# Reading a minibinder's interface with a copper-binding protein, mutant by mutant

The target was a copper-binding protein from Acidobacteriota, or possibly one domain of it: MKRRSFVTAALAAVCTACAKKGENRFDYGEAKKKYELKGVVVNLKPEDRVVVVKHEKIGDWMEAMTMEFPVPSAEEFGKLKPGAAIRATVNVNDMFFWLTGITVE

The starting design was a 78-residue minibinder: EEGENYYVIRVRVVWKKPGVKTVRVRVVYKTKSGKPDESVADAQPKKPPIEFLFWHARKKVDQSTIRIVVELLDHLQQ

Predicted structure:
């Protein structure tokens, strides 16, 4: 009989959440850093114009993981399909981040 | 009008337990209309810590309902 524990609370897991109000629309400020993303689309959230991507490590910014990315351009968002392999530019300004330059491979 | 106010939630996870293969963070909330929703991120880091960033549209999310759930998994779930 196998028992699967998907929550192991034997050691401390410390979560720090901070919310910071961003400027709306296109006004994320200018990107202070840009990175290349390579990954596979896992899911789409069209009501928020957000894509869920399982991506490789992104430079020194983000480890390999599955996470959500806003896509400000509706035109670029419309290219995306679940399962598609993509490359994109990750624009980062402080805590703000967004995808541009999306190429579907 | 301000259609796209948003905020970013940063979650930094630290653990000491050996055998952790997957770290998953679920940001669980209700929309301002009361509909339940969530944002999920997961990674397979070699060692702590790991940070996650979540983007949220401020107009849509009822901030008072945000709950953050961290799951430390001992296997790769696919």
């Amino acid at each position: 009989m196998k028992r699967r524990s998907f929550v192991t609370a034997a050691l401390a897991a410390v979560c720090t959440a901070c919310a910071k109000k961003g400027e709306n629309r296109f006004d994320y400020g200018e990107a202070k850093k840009k990175y290349e993303l390579k990954g596979v689309v896992v899911n789409l959230k069209p009501e928020d114009r957000v894509v869920v991507v399982k991506h490789e490590k992104i430079g020194d910014w983000m480890e390999a993981m599955t996470m959500e990315f806003p896509v400000p351009s509706a035109e670029e968002f419309g290219k995306l399909k679940p399962g598609a392999a993509i490359r994109a530019t990750v624009n980062v300004n402080d805590m703000f981040f967004w995808l541009t330059g999306i190429t579907v491979e | 009008e301000e259609g796209e106010n948003y905020y970013v939630i940063r979650v930094r996870v630290v653990w000491k337990k050996p055998g952790v293969k997957t770290v998953r963070v679920r940001v669980v909330y209700k929309t301002k209309s009361g509909k339940p929703d969530e944002s999920v991120a997961d990674a397979q880091p070699k060692k702590p810590p790991i940070e996650f960033l979540f983007w949220h549209a401020r107009k849509k999310v009822d901030q008072s309902t945000i709950r953050i759930v961290v799951e430390l998994l001992d296997h790769l779930q696919q």

All structures, and the effect of every mutation, were inferred from computational predictions rather than measured.

The site was rich in methionines and aromatic rings. The binder's third strand ran alongside a target strand, with a backbone hydrogen bond between binder D42 and target T66. Binder A41 and A43 lay against target M67 and M65, respectively, while binder S39 hydrogen-bonded to target E68 and the backbone of binder E38 to target K45.

On the binder's fourth strand, I50 and F52 covered target M65, L53 met target W61, M62 and F97, and W55 rested on target V50 and P70. From its first strand, Y6, V8 and R10 reached a patch formed by target Y28, M95 and F96. In a loop, binder K60 formed salt bridges with target E47 and D48.

Each mutant was made from the running best, initially the starting design, and compared with it. Only mutations that improved the prediction were carried forward.

## 1. R12Q

Binder R12, on the first strand, only grazed target V14. In complex with the target, R12Q was predicted to reduce affinity.

The glutamine made faint contact with target A12, A13 and V14. The mutation removed a positive charge, but the arginine had formed no salt bridge with the target, so the contacts did not explain the loss.

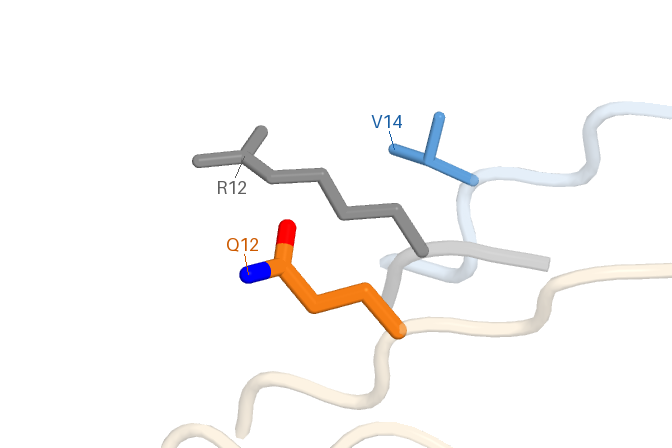
R12Q beside target V14, with the old side chain in gray, the new one in orange and the target in blue. In every panel, a dashed line is a polar contact in that particular model; some don't hold up in repeat predictions, and the text doesn't count them.

## 2. I9V

Binder I9, also on the first strand, brushed target A17. Predicted affinity for I9V declined from that of the running best.

The valine lightly touched target C15, and the binder shifted its position on the target. Valine keeps isoleucine's strand-friendly branching but is a carbon shorter. With such faint local contacts, the decline may have reflected the altered placement.

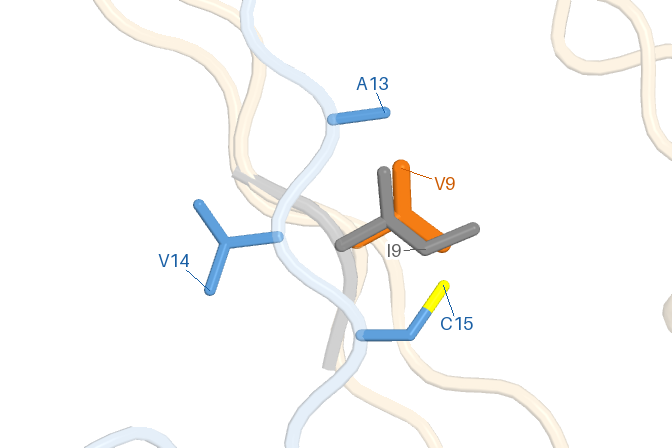
I9V with target A13, V14 and C15, the old binder superimposed on the new pose.

## 3. E4Q

Binder E4 sat in a loop near the N-terminus and had no lasting contact with the target. For E4Q, the prediction showed essentially no change from the running best.

The glutamine skimmed target K20, K21 and G22. Removing an acid near lysines can be costly, but this glutamate apparently had no stable pairing to lose.

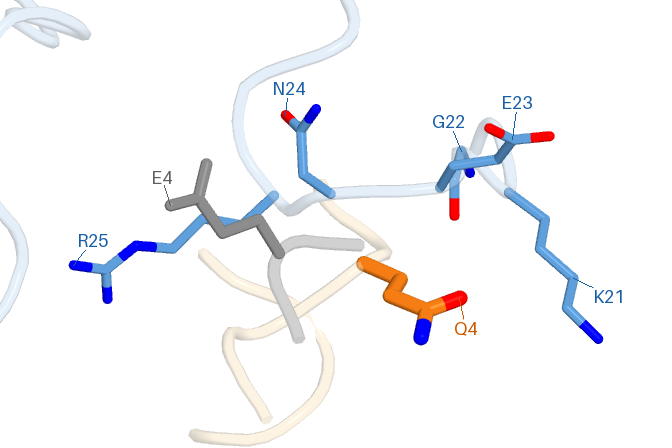
E4Q with target K21 through R25, the old binder superimposed on the new pose.

## 4. V14L

Binder V14, a loop residue, made glancing contact with target A12. According to the model, V14L probably left recognition of the target intact.

The leucine found no consistent partner, and the binder settled somewhat differently. A larger hydrophobic side chain generally helps only if it has a surface to bury against, and this one seemed to find none.

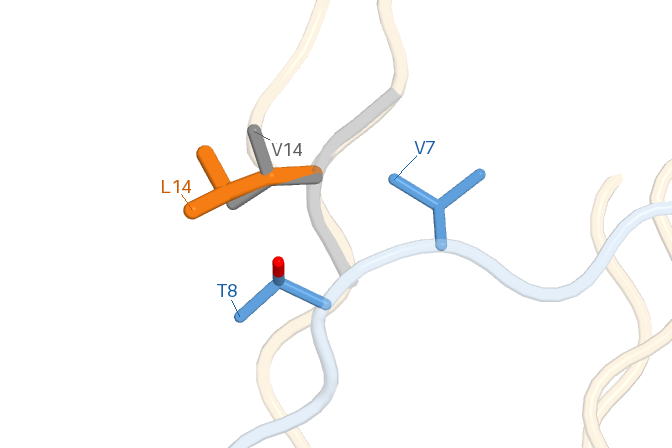
Binder V14L with target V7 and T8, the old binder superimposed on the new pose.

## 5. S39R

Binder S39, on the third strand, hydrogen-bonded to target E68. The S39R mutant was predicted to bind far more loosely than the running best.

It could no longer be placed on the target with confidence. Arginine might look like a natural partner for glutamate, but a plausible reading is that the closely paired strands left room only for a short hydrogen-bonding group.

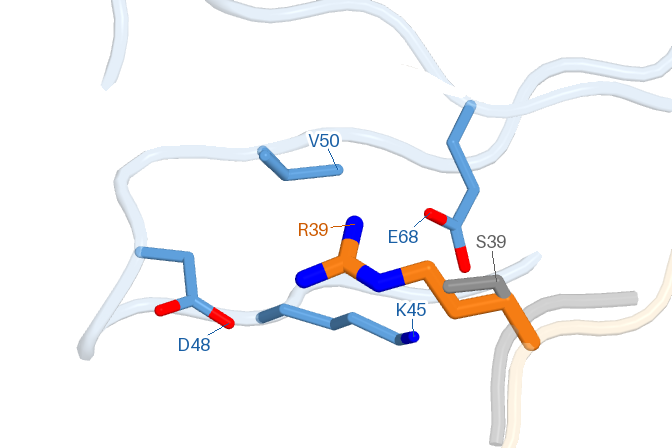
S39R overlaid on the earlier design's pose, with target K45, D48, V50 and E68.

## 6. V40H

Binder V40, next along the third strand, lightly touched target T66 and E68. The binder with V40H was predicted to underperform the running best by a wide margin.

No reliable bound arrangement emerged. Valine favors an extended backbone, so the bulkier, more polar histidine may have disturbed the strand that docked against the target. A residue can matter even when its direct contacts are slight.

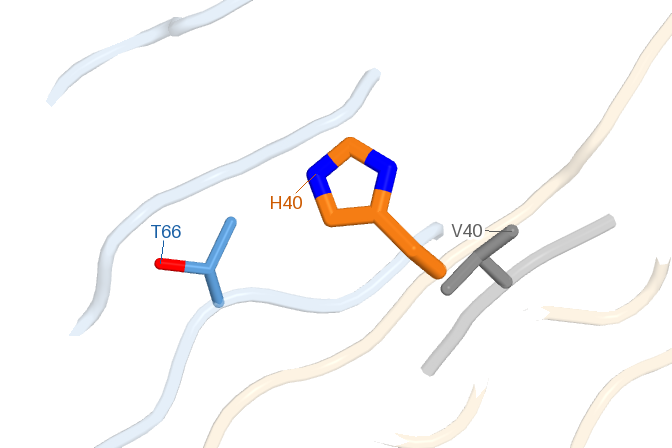
V40H beside target T66.

## 7. Y7F

Binder Y7, on the first strand, lay against target A19. In the modelled complex, Y7F was an affinity-enhancing mutation, and the mutant became the running best.

The phenylalanine only brushed target T16 and A17. Elsewhere, however, binder W55 gained a hydrogen bond to target Y28 and contact with target F97. Dropping the hydroxyl while keeping the ring may have helped indirectly, by letting the binder sit better on the aromatic patch.

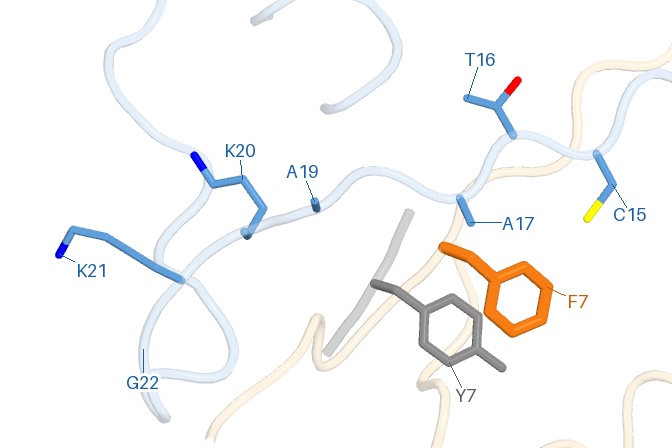
Y7F with nearby target residues, including T16, A17 and A19.

## 8. K17R

In the design now carrying Y7F, binder loop residue K17 leaned on target V7. Predicted affinity for K17R did not depart appreciably from the running best.

The arginine kept the positive charge but held no steady contact with the target. This suggested that the lysine's contact had contributed little.

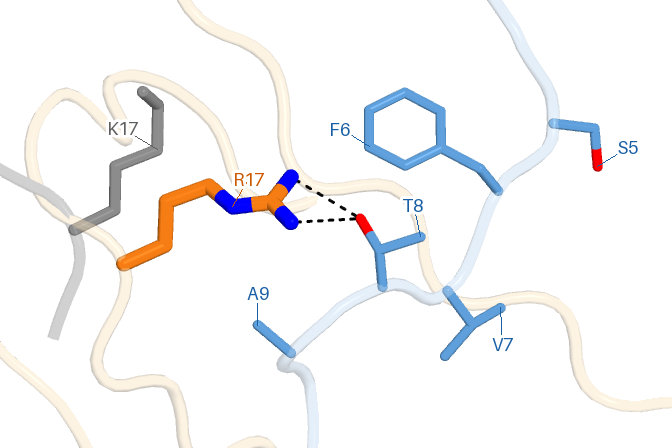
K17R with target S5 through A9.

## 9. V8M

Binder V8, on the first strand, nestled against target M95 and F96. V8M was computed to be a large regression from the running best.

The mutant's position on the target became uncertain. Methionine is hydrophobic too, but it is longer, unbranched and more flexible. The likely problem was shape, with the space suiting a compact valine.

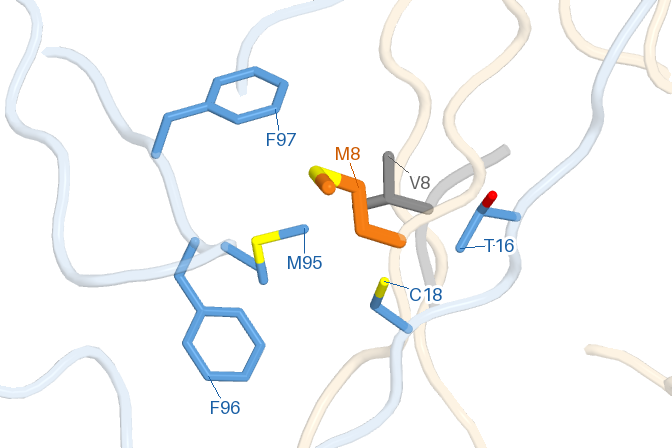
V8M with target T16, C18, M95, F96 and F97.

## 10. I9V

This mutation was tried again with Y7F in place, where binder I9 grazed target V14 and C15. By the model's account, I9V probably preserved recognition of the target.

The valine had no persistent target contact. The same mutation had been unfavorable in the starting design, so its effect seemed to depend on the surrounding sequence, though it helped in neither setting.

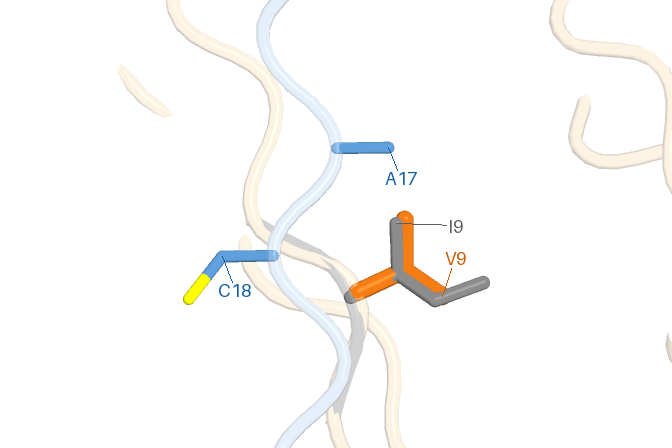
I9V with target A17 and C18, the old binder superimposed on the new pose.

## 11. W55R

Binder W55, on the fourth strand, lay among target F26, V50, P70 and F97 and hydrogen-bonded to target Y28. The W55R mutant was expected to bind much more loosely than the running best.

The prediction gave no dependable complex to inspect. Arginine would have brought a full positive charge into largely nonpolar surroundings, and the cost of stripping water from that charge was a possible cause.

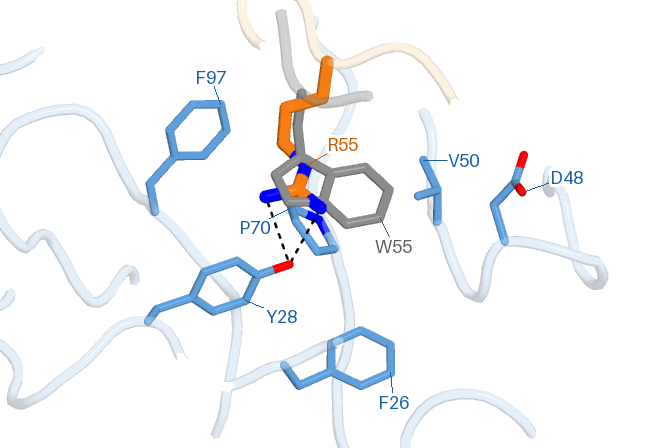
W55R with target F26, Y28, D48, V50, P70 and F97.

## 12. R10Y

Binder R10, on the first strand, rested on target M95 and shared a backbone hydrogen bond with target V14. The binder with R10Y fell far short of the running best in predicted binding.

Its docking was too uncertain to assign contacts. Tyrosine can make the same backbone bond, so the side chain was the likelier cause. A rigid ring may have failed to fit where flexible arginine had lain along the methionine.

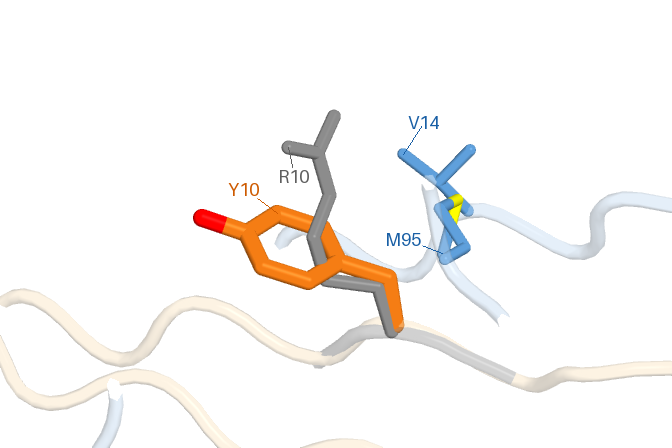
R10Y overlaid on the earlier design's pose, with target V14 and M95.

## 13. Q63I

Binder Q63 occupied a loop and had no regular partner on the target. For the complex, Q63I was predicted to be affinity-neutral.

The isoleucine did not engage the target either. Even a switch from polar to hydrophobic made little difference, presumably because the position lay outside the working interface.

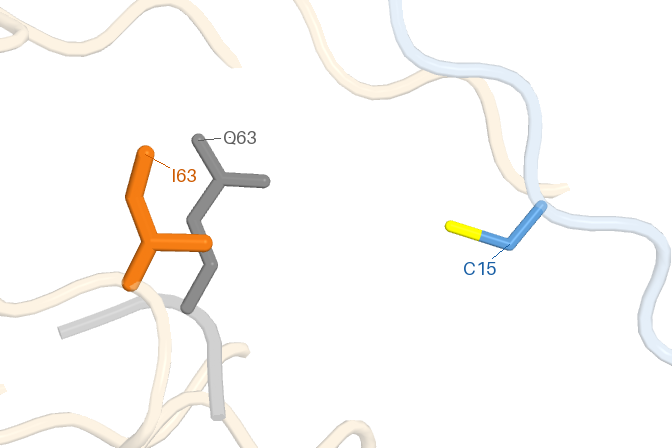
Q63I with target C15.

## 14. S39R

With Y7F in place, binder S39 still hydrogen-bonded to target E68 when arginine was tried again. Predicted affinity for S39R dropped steeply from the running best.

Once more, no trustworthy placement was found. The same result in both backgrounds pointed to a local problem, probably crowding together with loss of the serine's hydrogen bond.

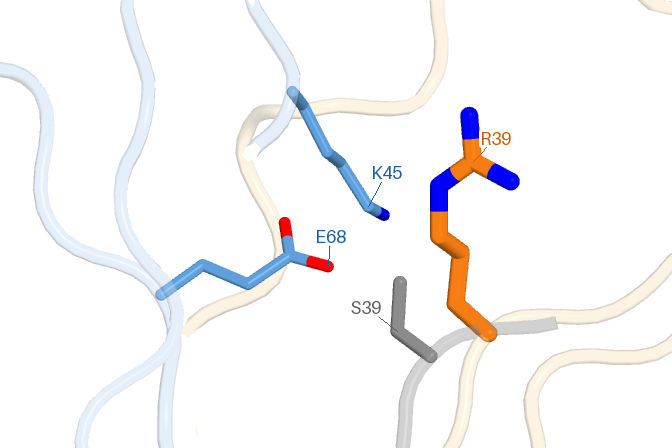
S39R with target K45 and E68.

## 15. S39H

Histidine next replaced binder S39, the hydrogen-bond partner of target E68. The prediction registered S39H as a major step back from the running best.

This mutant also lacked a well-defined binding mode. Histidine and arginine can both donate hydrogen bonds, but both are much larger than serine. Small size and precise geometry therefore seemed to count for more than the mere presence of a donor.

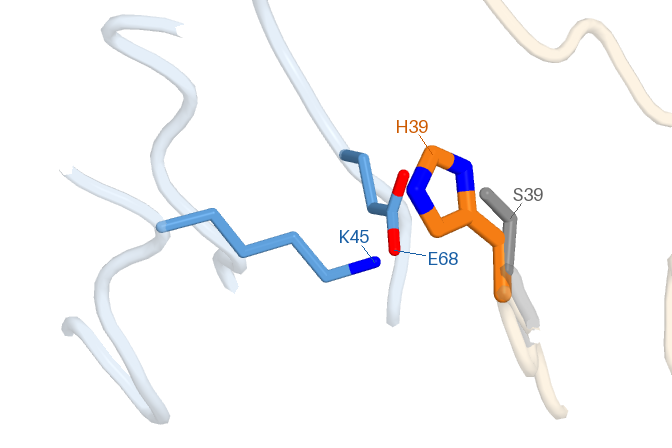
S39H overlaid on the earlier design's pose, with target K45 and E68.

## 16. W55Q

Binder W55 still contacted target F26, V50, P70 and F97, with a hydrogen bond to target Y28. According to the model, W55Q probably enhanced recognition of the target greatly, and it joined Y7F in the running best.

The glutamine lay against target F96 and F97 and hydrogen-bonded to the backbone of F97. Elsewhere, binder K35 gained a salt bridge with target E47, although binder D37 came close to the like-charged target D48.

A large ring was evidently dispensable here. Glutamine is shorter than arginine and uncharged, and its amide found a backbone partner, which may explain why the two replacements fared so differently. The new salt bridge may also have contributed.

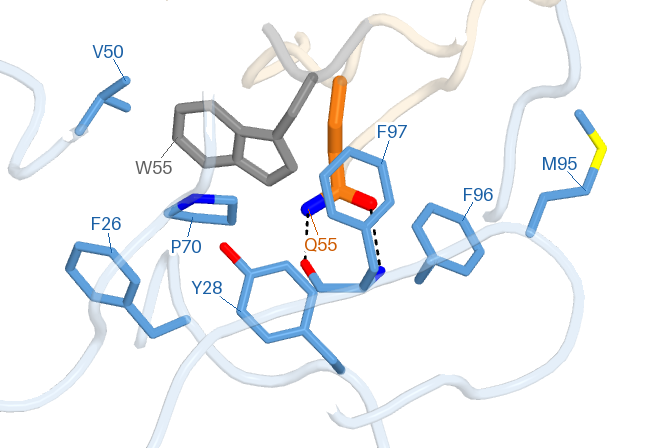
W55Q with target F26, Y28, V50, P70, M95, F96 and F97.

## 17. F7L

In the Y7F+W55Q design, binder F7 rested against target A17. The F7L mutant was predicted to bind less tightly than the running best.

The leucine kept no stable contact with the target. Since phenylalanine had also outranked tyrosine, the position appeared to favor a flat aromatic ring without a polar tip.

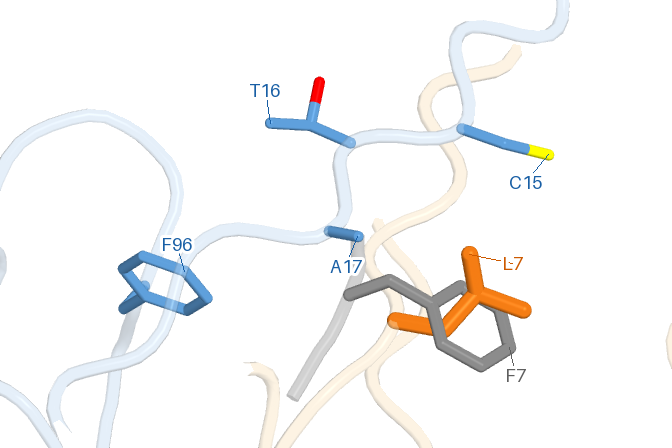
F7L with target C15, T16, A17 and F96.

## 18. Y6G

Binder Y6, on the first strand, sat among target F26, Y28 and F96 and hydrogen-bonded to the backbone of target R25. The binder with Y6G trailed the running best in computed affinity.

The glycine made only marginal contact with target K20 and F96. Losing the aromatic packing and the hydrogen bond was the probable cause, and glycine's flexibility may also have loosened the strand.

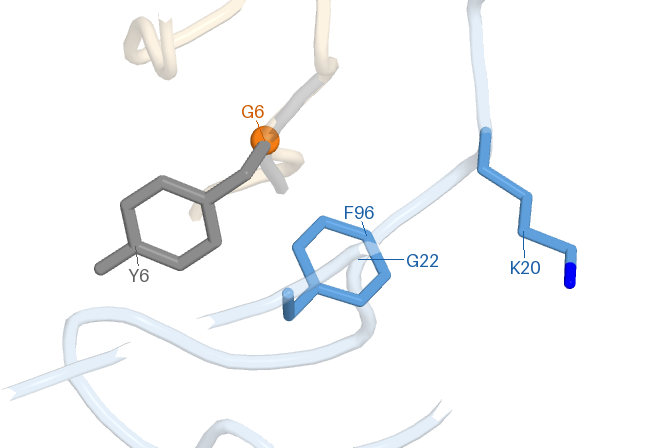
Y6G with target K20, G22 and F96, the old binder superimposed on the new pose.

## 19. E2P

Binder E2, in the N-terminal loop, had no sustained contact with the target. In the modelled complex, E2P enhanced affinity, and it was carried forward.

The proline settled against target Y28 and F96, and the binder's overall position shifted. Proline's ring often stacks well on aromatic side chains, and it also restricts the backbone. Either property may have helped draw this end of the chain into the interface.

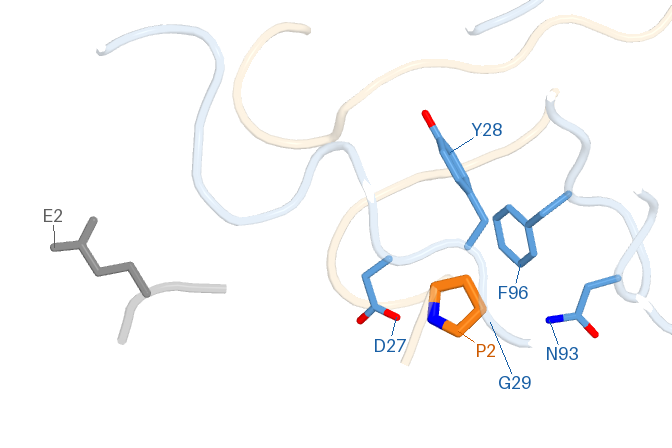
E2P with target D27, Y28, G29, N93 and F96, the old binder superimposed on the new pose.

## The best design of the series

The overall best was Y7F+W55Q+E2P, which had a confidently modelled interface and ranked far above the start in predicted binding.

Its sequence was: EPGENYFVIRVRVVWKKPGVKTVRVRVVYKTKSGKPDESVADAQPKKPPIEFLFQHARKKVDQSTIRIVVELLDHLQQ

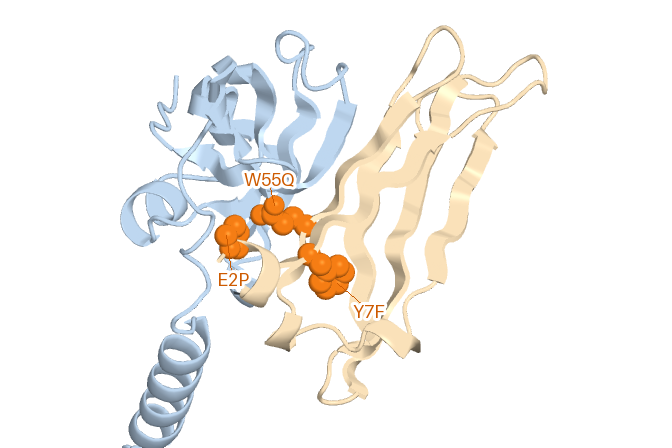
The whole final complex, with the target in pale blue, the binder in pale orange and the side chains from E2P, Y7F and W55Q as orange spheres.

## What this target wants from a binder

The predictions favored a binder strand lying closely along target M65 to E68, held by a backbone hydrogen bond at binder D42 and fitted with small side chains. Serine suited binder position 39, opposite target E68, and strand-forming valine suited position 40. Binder A41, A43, I50, F52 and L53 covered the neighboring methionines and aromatics, while binder K35 and K60 paired with target E47 and D48. These packing and charged residues were never mutated, so their roles were inferred from structure alone.

Around target Y28, M95, F96 and F97, the predictions favored a specific shape at each binder position: proline at 2, aromatic tyrosine at 6, compact valine at 8 and flexible arginine at 10. Phenylalanine was the best residue tried at position 7. The largest predicted gain came from neutral glutamine at binder position 55, where it reached the backbone of target F97.

The mutations most strongly disfavored were bulky residues at binder position 39, histidine at 40, methionine at 8, tyrosine at 10 and arginine at 55. Removing the ring at 6 or 7, or changing binder R12 to glutamine, carried a smaller predicted cost, and shortening binder I9 never helped. The loop mutations at binder positions 4, 14, 17 and 63 made no firm target contact and brought no predicted benefit.